Researcher: The target is ribonuclease HI from Flavobacteriales: MNHQVQIFTDGAAKGNPGPGGYGVVMEWVGKPYKKEFYEGFRHTTNNRMELLAVIVGLEKLKNPNTTVLVTSDSKYVVDAVQKNWVFQWEKKGFAGKKNPDLWMRFLKI

The starting design is an 80-residue minibinder: MSTFEMVVEPPGANPAAYLEKLIRITRAFSGYLSPADLAAFRRILESTDDVEVLLRAAERTVRLAEAGILRRMARGELDQ

Predicted starting complex, target first:
């Protein structure tokens, strides 16, 4: 698949849970511009920030059939998507899974 | 660093496919809906085939489930 957009994400929380934030860089392939988004939080976790960064980037995309390559060093996020664990969790009602609000938001994309 | 690929598609492009997605989400998160809200959505699903009516009902029901999640998180009943 040829990607129209690349999204690079970073997220962290000190103390986990504790103060933290995320960063997102969005680049359009073959175009000279990019966008960056950042947000800080008083009480959050590493996994929440990594997942939220992906969600924020994806939600900015409003054009139909936009192909995206997401780059993340979060095994939590990447495994959930690449290995279809999110859909397995969906079948079990997200029972006992962390960040159900963010995963619901992700699934709506 | 790892990657994954997605295709992002706004809901208006395929309303019936989006409706199916929202119904799936409602089932997955039904534990965060009151029995009354879930029953009300089921009644609408049984009463009409009109995609626009169903889509509005599904969107409302998903918002109610999200509110349920947020209430439990605010009470400290869920991990973040």
């Amino acid at each position: 698949m040829n990607h129209q957009v690349q999204i690079f994400t970073d997220g962290a929380a000190k103390g986990n849970p504790g103060p933290g934030g995320y960063g997102v860089v969005m680049e359009w392939v073959g175009k000279p511009y990019k966008k960056e988004f950042y947000e800080g939080f008083r009480h959050t976790t590493n996994n929440r920030m990594e997942l939220l960064a992906v969600i924020v980037g994806l939600e900015k995309l409003k054009n139909p059939n936009t192909t995206v390559l997401v780059t993340s060093d979060s095994k939590y996020v990447v495994d959930a998507v690449q290995k279809n664990w999110v859909f397995q969790w969906e079948k079990k009602g997200f029972a006992g899974k962390k960040n159900p609000d963010l995963w619901m938001r992700f699934l709506k994309i | 660093m790892s990657t994954f690929e997605m295709v992002v598609e706004p809901p208006g492009a395929n309303p019936a496919a989006y409706l199916e997605k929202l119904i799936r989400i409602t089932r997955a998160f039904s534990g965060y809906l009151s029995p009354a809200d879930l029953a009300a959505f089921r009644r609408i699903l049984e009463s009409t085939d009109d995609v626009e009516v169903l889509l509005r009902a599904a969107e409302r029901t998903v918002r109610l489930a999200e509110a349920g999640i947020l209430r439990r998180m605010a009470r400290g009943e869920l991990d973040q």

How does it sit?

Modeller: Its first strand pairs with the target's backbone at Val68, Val70 and Ser72. Its first and third helices lie against the target's surface from Glu90 to Ile109, and its tail reaches the target's Arg48. All structures and binding outcomes here are computed, not measured.

Researcher: With p.Phe29Lys in the binder, would the complex be more or less stable?

Modeller: Much less stable, by prediction. Phe29, in the first helix, rests against the target's Phe94, Pro100, Met104 and Leu107. With lysine, no reliable binding arrangement emerges, probably because a charge suits that greasy patch poorly. The starting design remains our reference, the best so far.

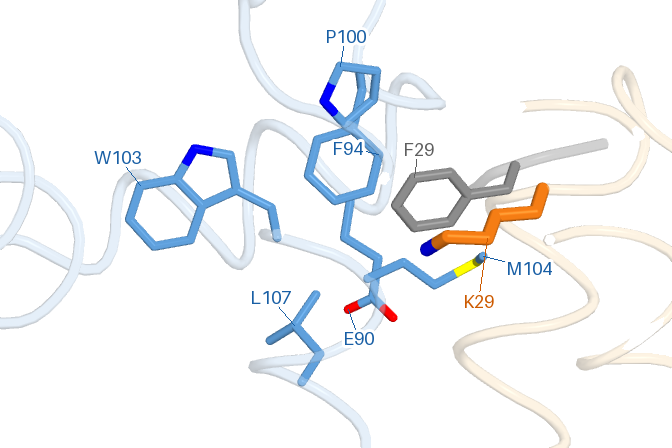
The change p.Phe29Lys near Phe94, Pro100, Met104 and Leu107, with the old side chain gray, the new orange and target residues blue. Dashes in these pictures mark polar contacts in a single prediction; some don't hold up in repeat predictions, and the text doesn't count them.

Researcher: Is p.Gln80Val harmful or helpful?

Modeller: Neither, the prediction suggests, so it is not kept. Valine at the binder's tip meets the target's Arg48 as glutamine does. The binder's Tyr32 also settles against the target's Pro100, without evident benefit.

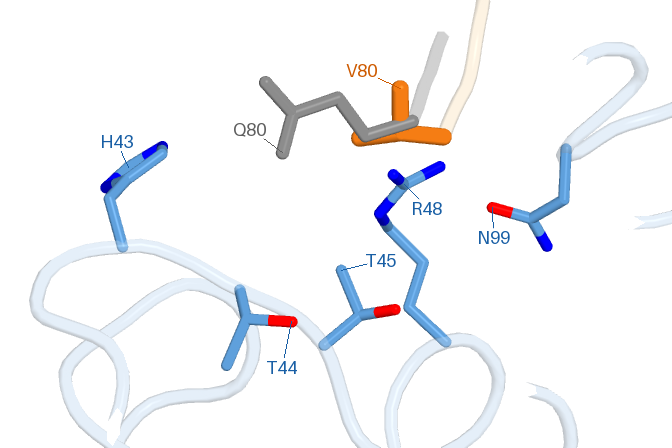
The change p.Gln80Val near the target's Thr45, Arg48 and Asn99.

Researcher: How does p.Gln80His affect the bound state?

Modeller: It is predicted to be essentially unaltered, and glutamine stays. Histidine also lies against the target's Arg48, so this contact seems to tolerate quite different side chains.

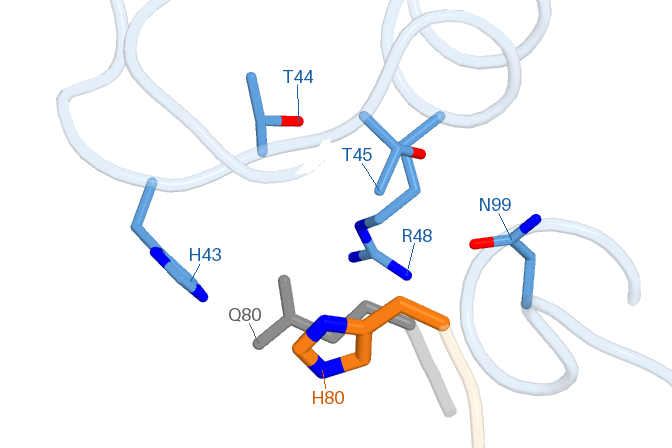
The change p.Gln80His near the target's Thr45, Arg48 and Asn99.

Researcher: Say what p.Glu9Asp does to the interaction.

Modeller: It tightens the modelled interaction and becomes the reference. In the loop after the binder's strand, glutamate only grazes the target's Asn65. Aspartate sits against it and hydrogen-bonds to its backbone, so the shorter side chain seems better placed. A contact between the binder's Glu5 and the target's Met1 is lost.

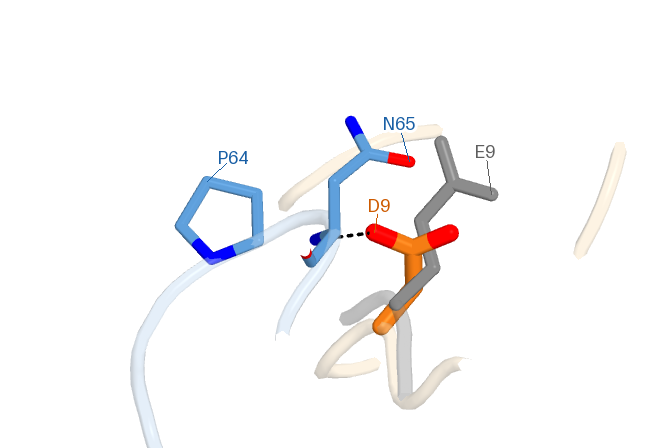
The change p.Glu9Asp beside the target's Pro64 and Asn65.

Researcher: What's the effect of p.Tyr32Phe on binding?

Modeller: Negative, and strongly so in the prediction; tyrosine stays. This first-helix residue only brushes the target's Phe94 and Pro100. With phenylalanine the binder shifts, the ring skims the target's Tyr38 instead, and the binder's Pro10 leaves the target's Pro64. The hydroxyl may matter, but those faint contacts don't show why.

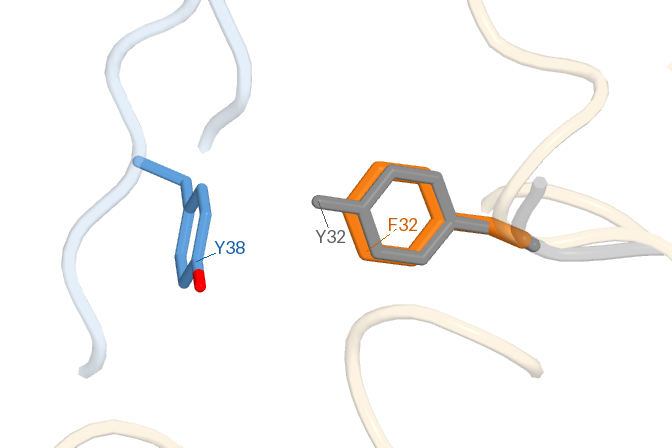
The change p.Tyr32Phe near the target's Tyr38, with the old binder laid onto the new pose.

Researcher: What would you expect p.Leu78Ile to do to binding strength?

Modeller: Probably strengthen it, so this variant becomes the reference. Leucine in the binder's tail hardly reaches the target's Pro100, whereas isoleucine rests against it. Branching nearer the backbone may fit the proline ring better.

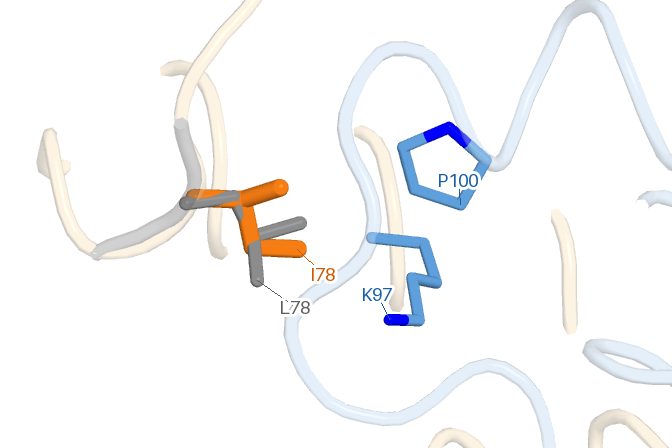
The change p.Leu78Ile near the target's Lys97 and Pro100.

Researcher: Would p.Met6Leu make the complex more or less stable?

Modeller: Far less stable, as modelled, so methionine stays. Both residues, on the binder's strand, touch the target's Leu58 and Phe106 and keep the backbone bond to its Val68. The contacts don't explain the loss, though a flexible, unbranched chain may fit here better.

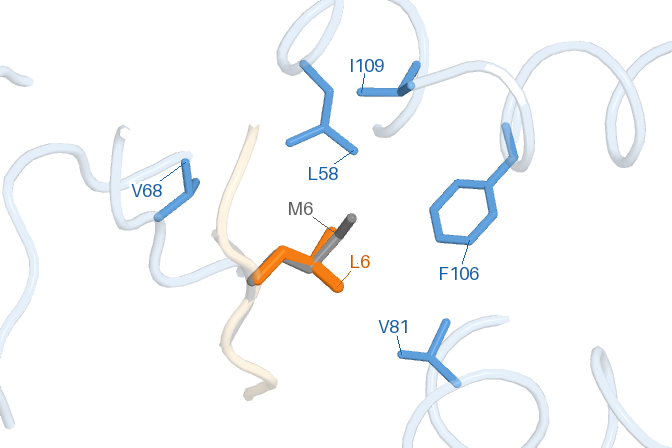
The change p.Met6Leu among the target's Leu58, Val68 and Phe106.

Researcher: Does p.Asp9Tyr help or harm?

Modeller: It is predicted to harm, and aspartate stays. Tyrosine leans on the target's Asn65 but loses the hydrogen bond to its backbone. Contact alone appears to be a poor substitute.

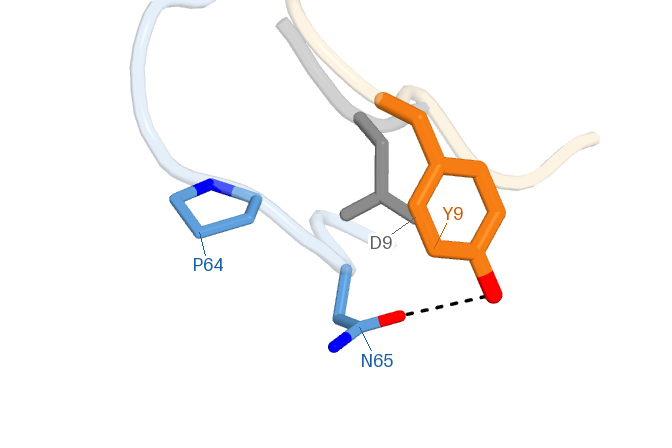
The change p.Asp9Tyr beside the target's Pro64 and Asn65.

Researcher: How would you characterise the impact of p.Tyr32Ala on the bound state?

Modeller: It is greatly destabilised in the prediction, and the reference stands. Alanine gives up tyrosine's light touches on the target's Phe94, Ala95, Gly96 and Pro100. The binder's Ile69 gains the target's Met104, but its Asp9, Phe29 and Val62 lose their links to the target's Asn65, Leu107 and Met104, respectively. Since phenylalanine also fares badly, the whole tyrosine may help seat the binder.

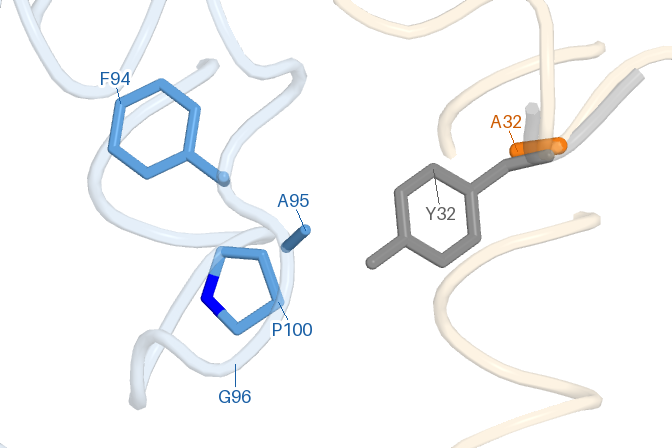
The change p.Tyr32Ala near the target's Phe94, Ala95, Gly96 and Pro100.

Researcher: What does p.Val62Ile do to the interaction?

Modeller: It tightens it, by prediction, and is carried into the reference. In the third helix, valine touches the target's Met104, while the longer isoleucine also reaches its Lys108. That lysine gains a contact with the binder's Leu22 and a salt bridge with its Glu59, and the binder's Gln80 hydrogen-bonds to the target's Thr45. These gains seem to outweigh contacts lost from the binder's Glu5 and Met73.

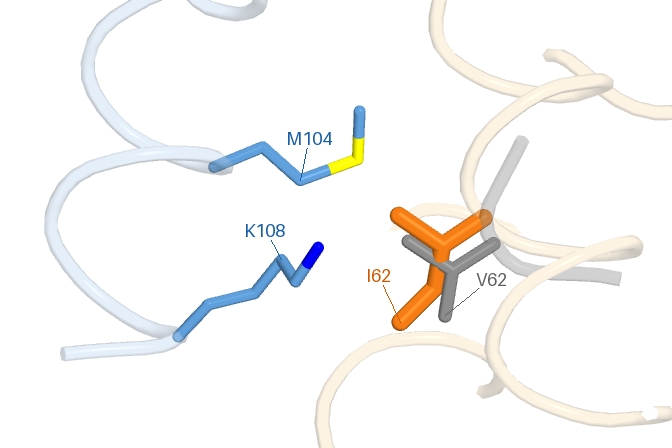
The change p.Val62Ile beside the target's Met104 and Lys108.

Researcher: What is the effect of p.Ala28Ile on binding?

Modeller: Negative, as computed, so alanine stays. Alanine, in the first helix, touches the target's Glu90. Isoleucine adds the target's Trp89 and Phe94, including a backbone bond to the latter. However, the binder's Leu22 leaves the target's Lys108, and the tail loses hydrogen bonds to the target's Asn99 and Thr45. Extra bulk may gain locally while unsettling the fit elsewhere.

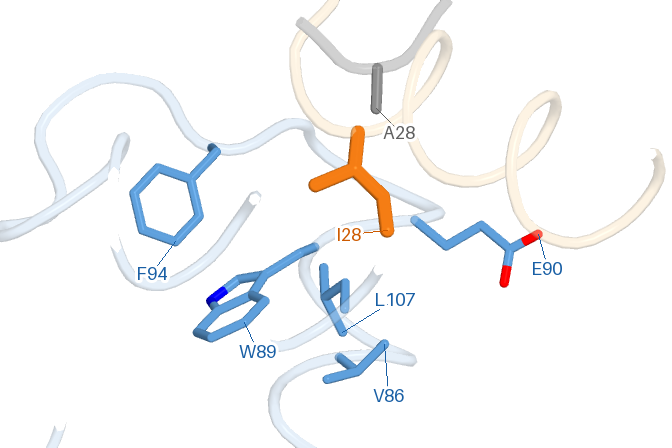
The change p.Ala28Ile near the target's Trp89, Glu90 and Phe94.

Researcher: What do you expect from p.Arg24Val?

Modeller: Probably much weaker binding, so arginine stays. From the first helix it forms a salt bridge with the target's Glu90. Valine is short and uncharged, and the variant has no dependable placement on the target, suggesting that this charge pair is an anchor.

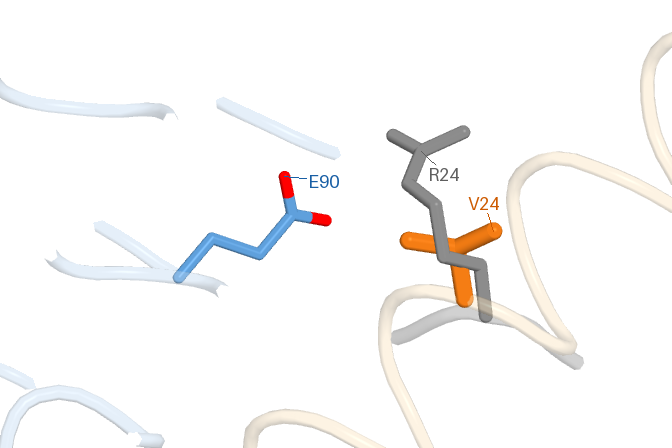
The change p.Arg24Val beside the target's Glu90.

Researcher: Is the complex more or less stable with p.Glu5Arg?

Modeller: About equally stable, by prediction, and the change is not kept. Glutamate on the binder's strand skims the target's Met1, Asn2, Val68 and Leu69, while arginine lies against Leu69. Charge seems to matter little here.

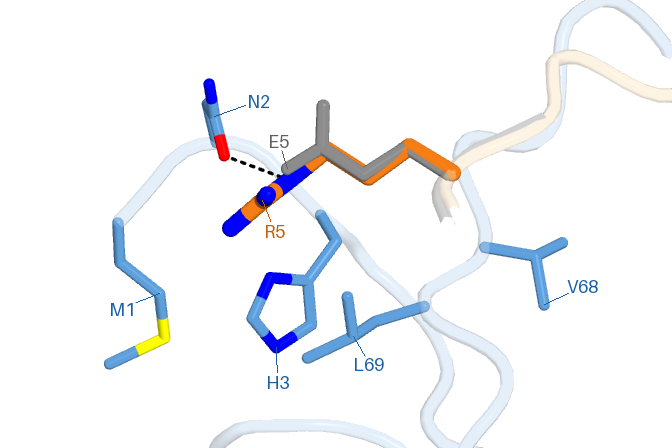
The change p.Glu5Arg near the target's Met1, Asn2, Val68 and Leu69.

Researcher: Is p.Ile44Val helpful or harmful?

Modeller: Apparently neither, as modelled, so the reference stands. Neither residue, in the second helix, makes lasting contact with the target. The binder's Glu5 regains the target's Leu69, to no evident effect.

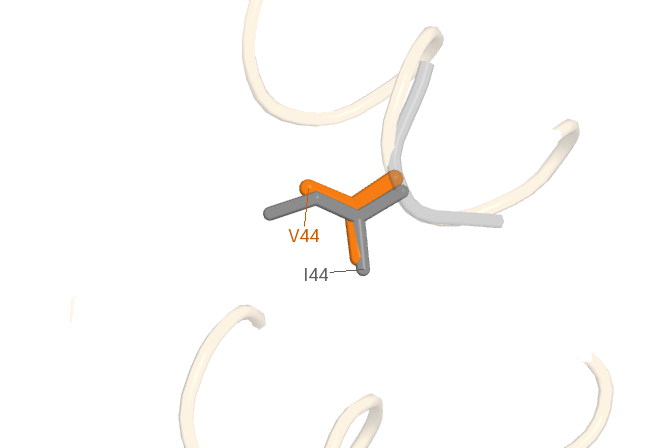
The change p.Ile44Val, with no target residue close enough to draw.

Researcher: What is the impact of p.Lys21Met on the bound state?

Modeller: It is predicted to be severely destabilised, so lysine stays. This first-helix lysine lies against the target's Lys108 and hydrogen-bonds to the backbone of both it and Ile109. Methionine has similar reach but no amino group to donate those bonds, which may be why no convincing complex is modelled.

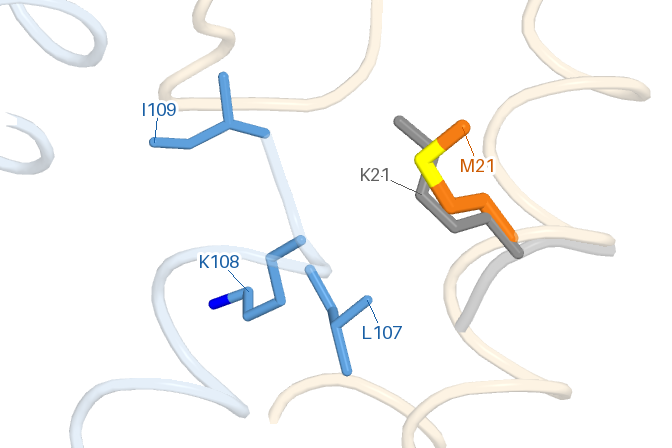
The change p.Lys21Met near the target's Leu107, Lys108 and Ile109, with the variant laid onto the earlier design's pose.

Researcher: Say what p.Ile69Tyr does to the interaction.

Modeller: It loosens the predicted interaction greatly, and isoleucine stays. Both residues, in the third helix, touch the target's Pro100 and Asp101. With tyrosine, though, the binder's Glu66 leaves the target's Met104 and approaches the like-charged Asp101, while the binder's Ile78 and Asp79 lose the target's Pro100 and Lys98. The ring probably crowds its neighbours.

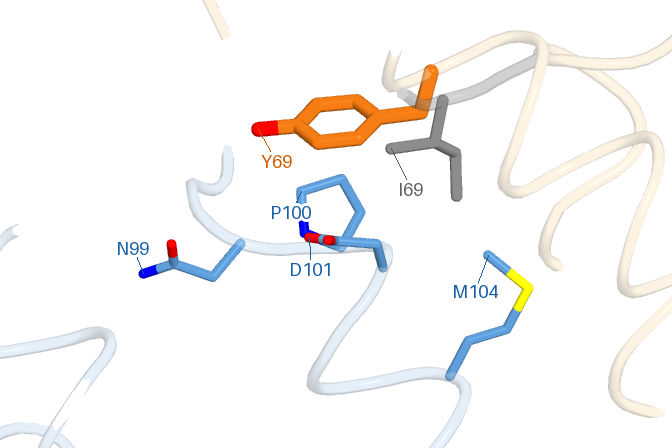
The change p.Ile69Tyr near the target's Pro100, Asp101 and Met104.

Researcher: And the effect of p.Asp9Arg on binding?

Modeller: Neutral, by prediction, so aspartate stays. Arginine also hydrogen-bonds to the target's Asn65. Glutamate and tyrosine lack such a bond and both fare worse than aspartate, so the bond seems to matter more than the charge.

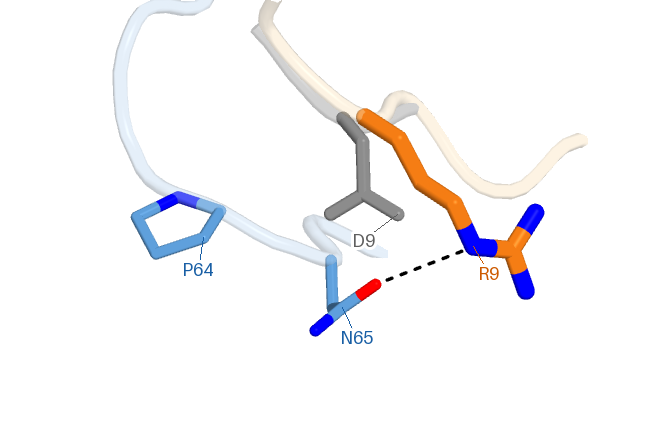
The change p.Asp9Arg beside the target's Pro64 and Asn65.

Researcher: What would you expect p.Pro10Ile to do to binding strength, if anything?

Modeller: Probably nothing, and proline stays. From the binder's loop it touches the target's Lys62, Asn63 and Pro64. Isoleucine keeps Lys62 and Pro64, which seems to suffice.

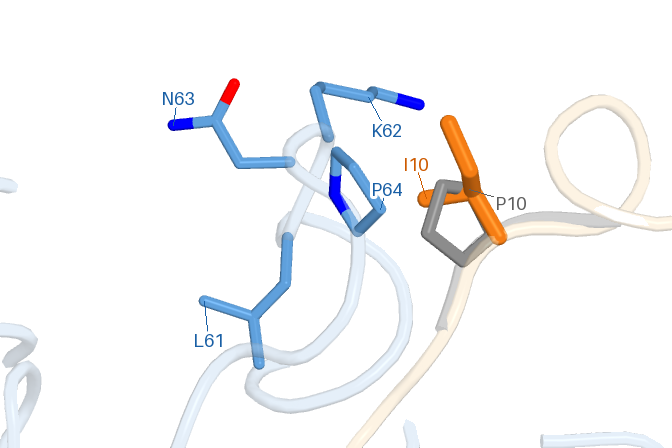
The change p.Pro10Ile near the target's Lys62, Asn63 and Pro64.

Researcher: Which design comes out best?

Modeller: The one carrying p.Glu9Asp/p.Val62Ile/p.Leu78Ile, predicted to bind far better than the start, with a confidently modelled interface: MSTFEMVVDPPGANPAAYLEKLIRITRAFSGYLSPADLAAFRRILESTDDVEVLLRAAERTIRLAEAGILRRMARGEIDQ

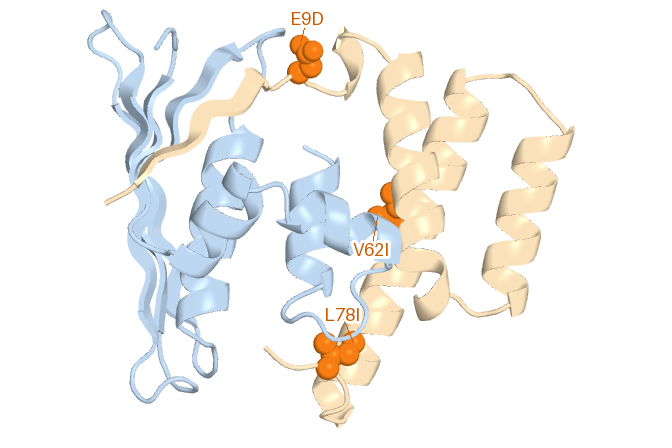
The final complex, with the target pale blue, the binder pale orange and side chains that differ from the start as orange spheres.

Researcher: What does this target want from a binder?

Modeller: The predictions favor a strand paired with the target's backbone, with the binder's Met6 against the target's Leu58 and Phe106, and a hydrogen-bonding side chain at binder position 9 for the target's Asn65. In the first helix, they favor Phe29 on the target's hydrophobic patch, Arg24 opposite its Glu90, Lys21 bonding to its backbone at Lys108 and Ile109, and an intact Tyr32. Isoleucine suits binder position 62, against the target's Met104 and Lys108, and positions 69 and 78, against its Pro100.

They disfavor a charge at binder position 29, nonpolar replacements at 21 and 24, extra bulk at 28 and 69, and even the conservative swaps to leucine at 6 or phenylalanine at 32. Binder positions 5, 10, 44 and 80 appear to tolerate the changes considered.